Designing a nanobody against a phytocyanin domain

The binder covers a surface made mostly of loops, with a little strand, on a phytocyanin domain-containing protein from Marchantiales. Acidic side chains lie there alongside hydrophobic and aromatic ones. All structures and binding outcomes here come from computation, not measurement.

Target sequence: MESWRKMSSAVLVVMMFIGFSNAFPYQLFHQDLVVGGDAGWRVGYDYKSWGNEVPVRVGDILEFRYTIGEHTLTLLKSREAFDKCDMSDPVEEYEDGDTRIELTKPGWMYFVDAYGDHCDIGVKMAIKVAP

Starting nanobody: QVQLQESGGGLVQAGGSLRLSCAASGSSVSRIMVGWYRQAPGKQRELVAHSNRKRTTAYADSVKGRFTISRDNAKNTVYLQMNSLKPEDTAVYYCNAAGRGPGRGFQQYWGQGTQVTVSS

The predicted pose of the binder on its target:
Amino acid sequence: MESWRKMSSAVLVVMMFIGFSNAFPYQLFHQDLVVGGDAGWRVGYDYKSWGNEVPVRVGDILEFRYTIGEHTLTLLKSREAFDKCDMSDPVEEYEDGDTRIELTKPGWMYFVDAYGDHCDIGVKMAIKVAP
Amino acid sequence: QVQLQESGGGLVQAGGSLRLSCAASGSSVSRIMVGWYRQAPGKQRELVAHSNRKRTTAYADSVKGRFTISRDNAKNTVYLQMNSLKPEDTAVYYCNAAGRGPGRGFQQYWGQGTQVTVSS
Repeated sequence: MESWRKMSSAVLVVMMFIGFSNAFPYQLFHQDLVVGGDAGWRVGYDYKSWGNEVPVRVGDILEFRYTIGEHTLTLLKSREAFDKCDMSDPVEEYEDGDTRIELTKPGWMYFVDAYGDHCDIGVKMAIKVAP
Repeated sequence: QVQLQESGGGLVQAGGSLRLSCAASGSSVSRIMVGWYRQAPGKQRELVAHSNRKRTTAYADSVKGRFTISRDNAKNTVYLQMNSLKPEDTAVYYCNAAGRGPGRGFQQYWGQGTQVTVSS
């Protein structure tokens, strides 16, 4: 009886919040995520796994933290450019050491570190942005 | 290919000033990232000052307020003005540049270094 009443009470509370939550500000579900977590944007971290395992959506902010003069951030147009580390026609380039990117459209985004050989040795991340 | 040649190092008393120069060739200093690094005996090379392509600067905490990085585009030269020098600033100072080749990331280039010695 007590577990049924607790479940019924939780269902009622959730339904009431869902009813009020239809008016949720869109920012209530948006995240500010540091790419690589405490490791930041550096050589030797597995960004392929991070990009595949961390769910992101339109409205989220990705933060890239790195030492100025040792790394950069470059946004590429395509999977082909990303796979080849072809930085001849980037969407955008950043060099400021703490780069915050608002995700404004669904679909794939391709980030690389354009410093030295960093892209070739794995300082790159493809991530799919959910609507 | 960028080539860098430092000059202006030497012996100076504590509290004094020096200006290091880095003459660049092979690219315009207006189109590249530039910086100064230093290495004291037995220590790793550390960043001292950096200027990105948008002229945003960054400094090591130990030199902030005393050192200033700048560029002279007409002379294709990068400077490090060092004021209020301390014995702990004693090191070999290296000019650094990073520029893009076609389809490539930023390639780094280093000068040969210039010795700065600060006596007490």

Numbering runs sequentially along each chain, without an antibody scheme, and residues are the nanobody's unless marked as the target's. Each mutant is compared with the parent, the best design so far.

1. What does Q to Y at position 108, in CDR3, do? Predicted affinity is far lower. Q108 lies against target Y115, whereas the mutant has no reliable docking arrangement. A second aromatic ring may be too bulky here.

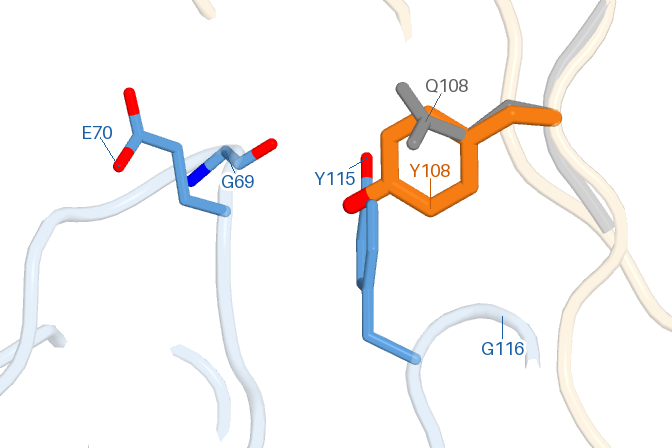
Q to Y at position 108 on the parent's pose near target Y115 and G116, with the old side chain gray, the new orange and target residues blue. Here and below, any dashes link polar atoms that lie close in one sampled model; the text counts only contacts that most of the models share.

2. How do R to K at position 100 and G to R at position 101 fare together in CDR3? The modelled interface improves, and this mutant becomes the parent. K100 keeps the arginine's salt bridge to target E93 and hydrogen bond to the target M87 backbone. R101 reaches the backbone of target G116, where glycine made no lasting contact, and G103 gains a backbone hydrogen bond with target M87. The added bonds may anchor the loop, though neither mutation can be credited alone.

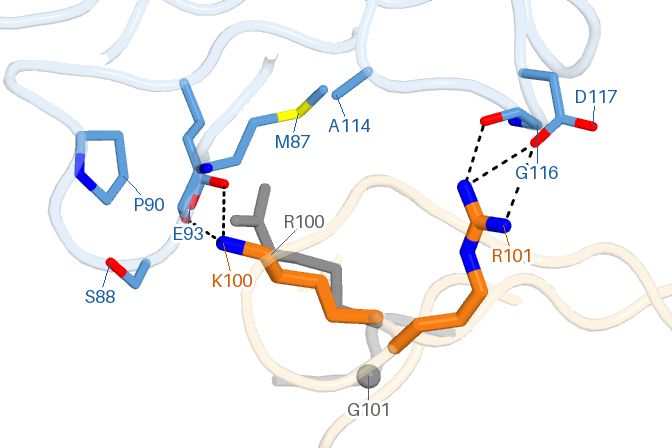
R to K at position 100 and G to R at position 101, with target M87, E93 and G116.

3. What follows from M to P at position 33, in CDR1? It is predicted to weaken binding greatly. M33 rests on target E95 and Y115, and with proline the complex becomes uncertain. Proline probably lacks the reach to span them and may distort the backbone.

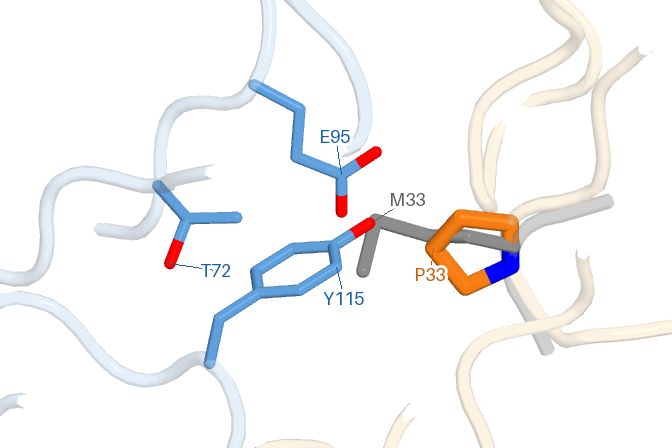
M to P at position 33, with target T72, E95 and Y115.

4. What about R to K at position 31, in CDR1, with R to G at position 55, in CDR2? The pair ranks better and is carried forward. Neither position touches the target consistently before or after, so contacts do not explain the gain.

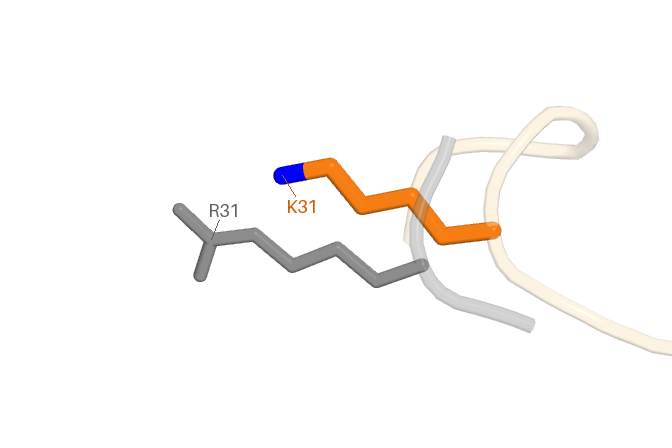
R to K at position 31, with no target residue near enough to draw.

5. Does R to K at position 104, in CDR3, matter? The ranking is essentially unchanged, and the parent stays. Both side chains only graze target M87, and both are long and positive, which may make them interchangeable.

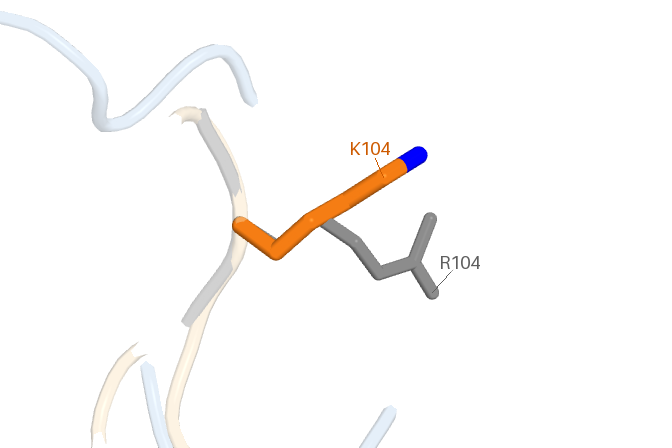
R to K at position 104, with no target residue near enough to draw.

6. What happens with R to Y at position 53, in CDR2, plus K to Y at position 100, in CDR3? The modelled interface deteriorates sharply. In the parent, R53 forms salt bridges with target E93 and E95, and K100 with target E93. The mutant finds no dependable pose, plausibly because neutral rings cannot pair with these acids, though the two effects are not separated.

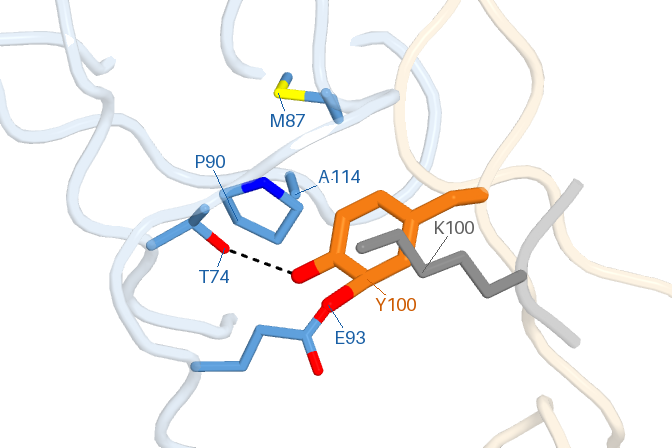
K to Y at position 100, with target M87, P90 and E93.

7. How does H to T at position 50, in CDR2, turn out? It is computed to be favorable, giving a new parent. Histidine lay against target I68 and G69; threonine keeps the latter contact and hydrogen-bonds to the backbone of target I68. Framework Y37 trades its bond to the target G69 backbone for one to target E70, which L47 now touches too. N52 replaces A58 against target I68, and R53 loses its bridge to target E93. The smaller side chain seems to let this target loop settle differently.

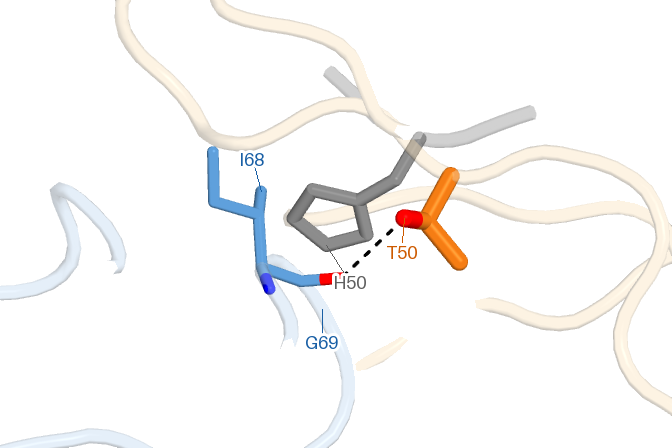
H to T at position 50, with target I68 and G69.

8. What is the effect of A to L at position 98, in CDR3? The mutant ranks far worse. A98 sits against target Y115, and leucine leaves the binding arrangement unresolved. There is probably room for little more than a methyl group.

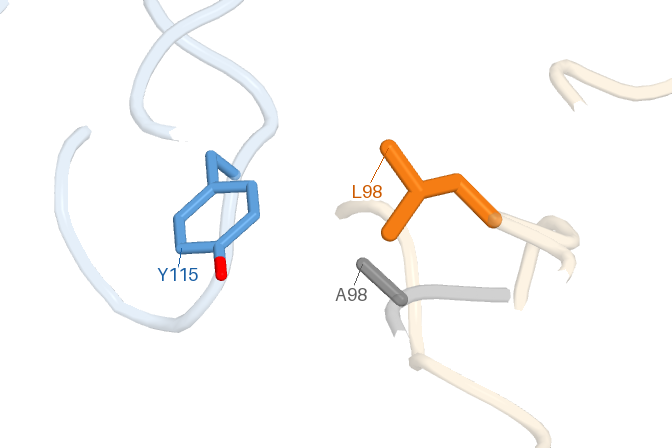
A to L at position 98, with target Y115.

9. Where does G to D at position 103, in CDR3, lead? Predicted affinity is lower. The backbone bond with target M87 survives, and N96 even gains a hydrogen bond to target Y115, so lost contacts are not the explanation. Repulsion from nearby target D86 is one possibility.

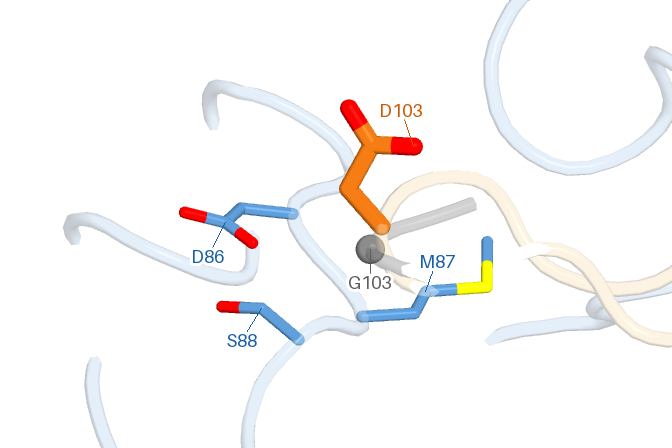
G to D at position 103, with target D86, M87 and S88.

10. What comes of R to N at position 53, in CDR2? It is computed to be strongly unfavorable. R53 holds target E95 through a salt bridge, a backbone hydrogen bond and packing. Asparagine scarcely reaches it, and L47 loses contact with target E70. Length and positive charge both appear useful here.

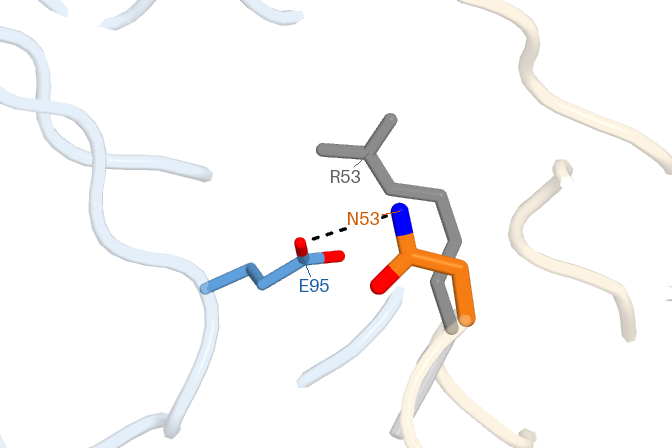
R to N at position 53, with target E95.

11. How does the model treat N to R at position 52, in CDR2, with N to Q at position 96, in CDR3? Predicted binding is much weaker. N52 fits against target I68 and E95, bonding to the latter's backbone, while N96 brushes target Y115. No clear pose emerges for the mutant, and either longer side chain could be crowding the interface.

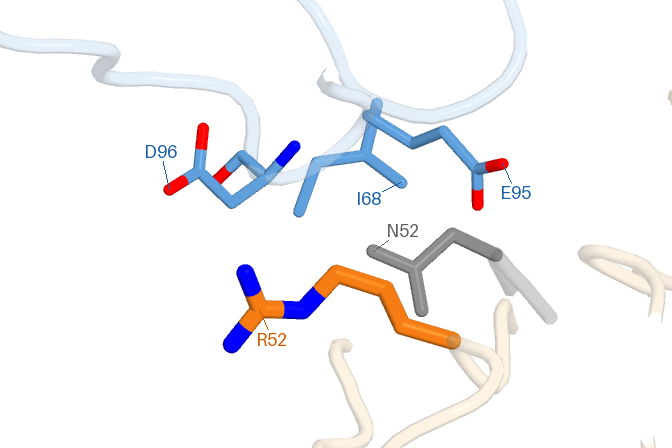
N to R at position 52, with target I68, E95 and D96.

12. What does R to L at position 104, in CDR3, bring? The ranking is far worse, with no trustworthy pose. The arginine's faint contact with target M87 hardly explains this. Since lysine was tolerated, positive charge near an acidic surface may be what counts.

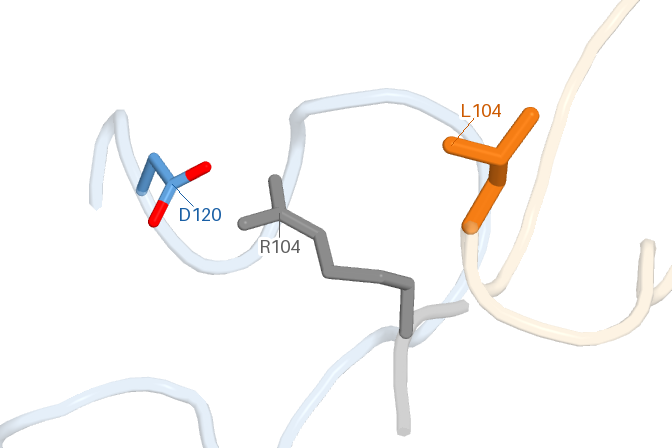
R to L at position 104 on the parent's pose, with target D120.

13. How does T to E at position 56, in CDR2, compare? Predicted affinity is higher, and the mutation is kept. T56 lay against target I68, whereas glutamate only skims target I68 and D96. These contacts offer no clear reason for the gain.

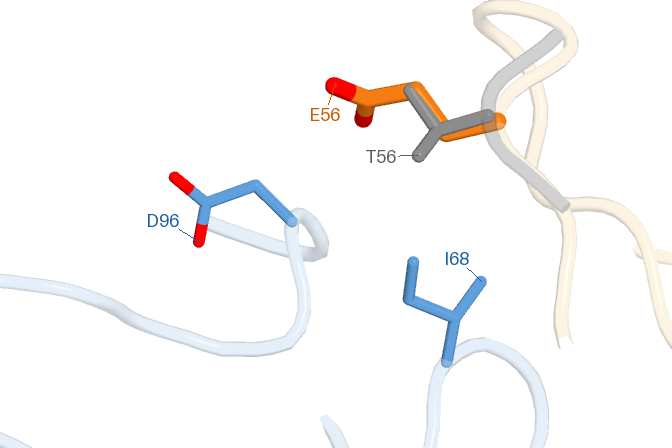
T to E at position 56, with target I68 and D96.

14. And G to R at position 103, in CDR3? The mutant ranks about level with the parent, which is retained. The backbone bond with target M87 persists, and R104 adds hydrogen bonds to the backbones of target K84 and C85, without evident benefit. Because arginine fits, aspartate's earlier penalty more likely reflects charge than size.

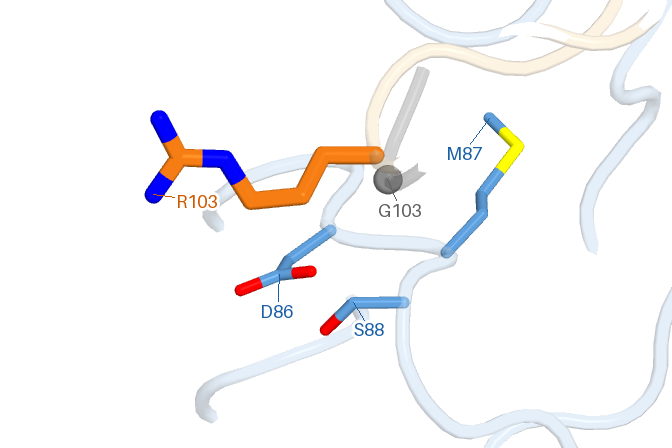
G to R at position 103, with target D86, M87 and S88.

15. What results from T to Q at position 57, in CDR2, with K to Q at position 100, in CDR3? The modelled interface deteriorates greatly, and its geometry becomes uncertain. T57 only brushes target I68, while K100 forms a salt bridge with target E93. Losing that charge is the likelier cause, but the pair cannot establish it.

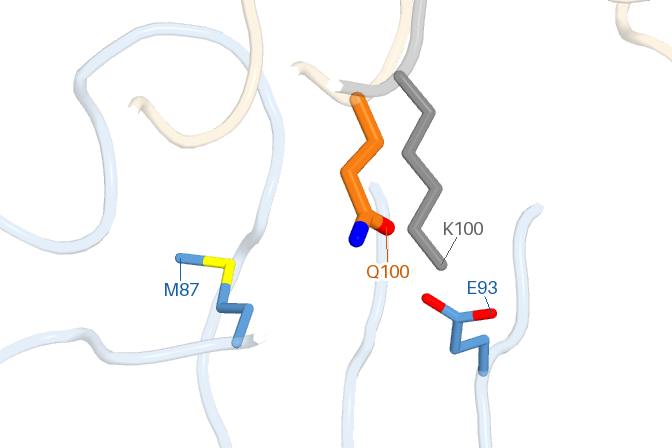
K to Q at position 100 on the parent's pose, with target M87 and E93.

16. What does K to Y at position 100, in CDR3, do alone? It is predicted to weaken binding severely. Tyrosine cannot make the salt bridge to target E93, and no convincing pose remains. With arginine and lysine both accommodated, this position appears to need a positive charge.

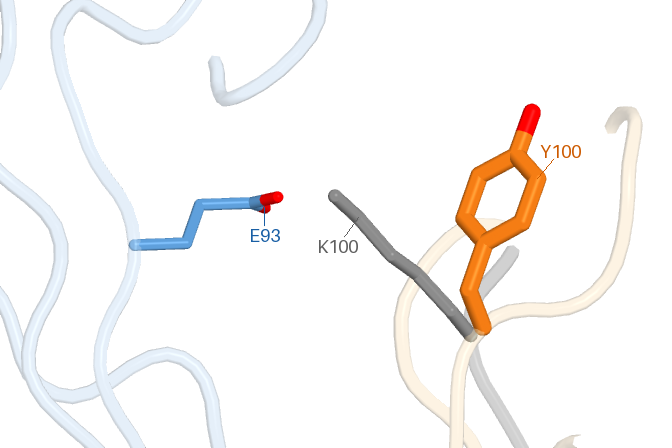
K to Y at position 100 on the parent's pose, with target E93.

17. How do N to Y at position 96 and A to E at position 98 fare in CDR3? Together they are computed to be very unfavorable. In the parent, N96 hydrogen-bonds to target Y115 and A98 lies against it; the mutant cannot be placed reliably. Either larger side chain might crowd that ring, as leucine seemed to.

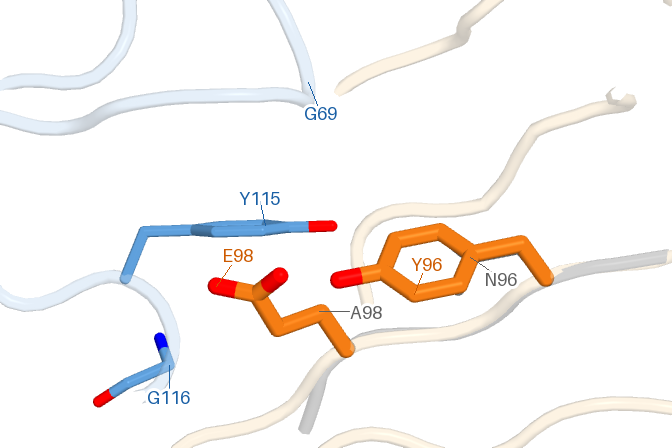
N to Y at position 96 and A to E at position 98 on the parent's pose, with target G69, Y115 and G116.

18. What happens with R to K at position 53, in CDR2, and G to L at position 105, in CDR3? Predicted affinity drops steeply, and no pose is well supported. R53 grips target E95, while G105 lightly touches target M87 and A114. Lysine may not reproduce arginine's geometry despite its charge, or leucine may obstruct the loop.

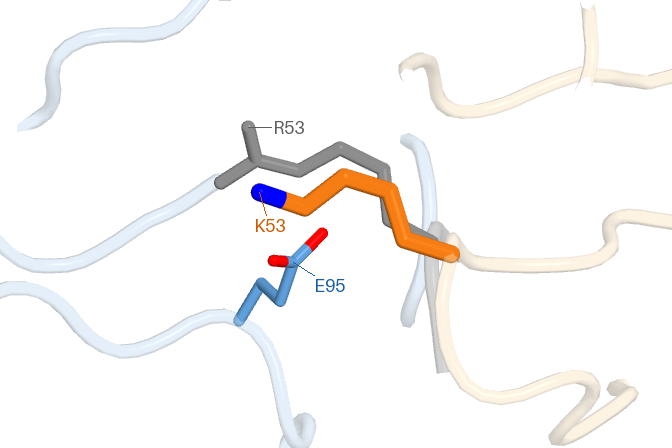
R to K at position 53 on the parent's pose, with target E95.

The best design is mutant 13, which ranks far better than the start and has a confidently predicted interface. It carries K31, T50, G55, E56, K100 and R101.

Final nanobody: QVQLQESGGGLVQAGGSLRLSCAASGSSVSKIMVGWYRQAPGKQRELVATSNRKGETAYADSVKGRFTISRDNAKNTVYLQMNSLKPEDTAVYYCNAAGKRPGRGFQQYWGQGTQVTVSS

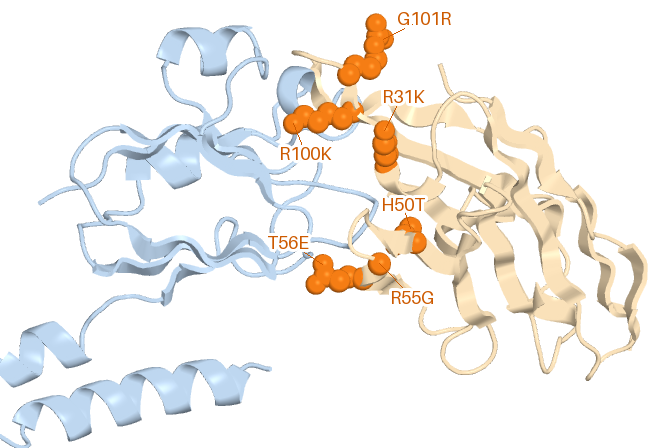
The final complex, with the target pale blue, the binder pale orange and side chains that differ from the start as orange spheres.

The predictions favor positive side chains facing the target's glutamates: arginine at 53 for target E95, and lysine or arginine at 100 for target E93. Around target Y115 they favor flexible M33, small A98, and the hydrogen-bonding amides N96 and Q108. F106, never mutated, also lies against that ring and makes backbone bonds with target A114 and G116. The target loop from I68 to E70 suits small, polar T50, supported by N52, Y37 and L47, while the backbone at 103 pairs with target M87.

The predictions argue against neutral replacements at 53, 100 or 104, aspartate at 103, proline at 33, and added bulk at 98 or 108 beside target Y115.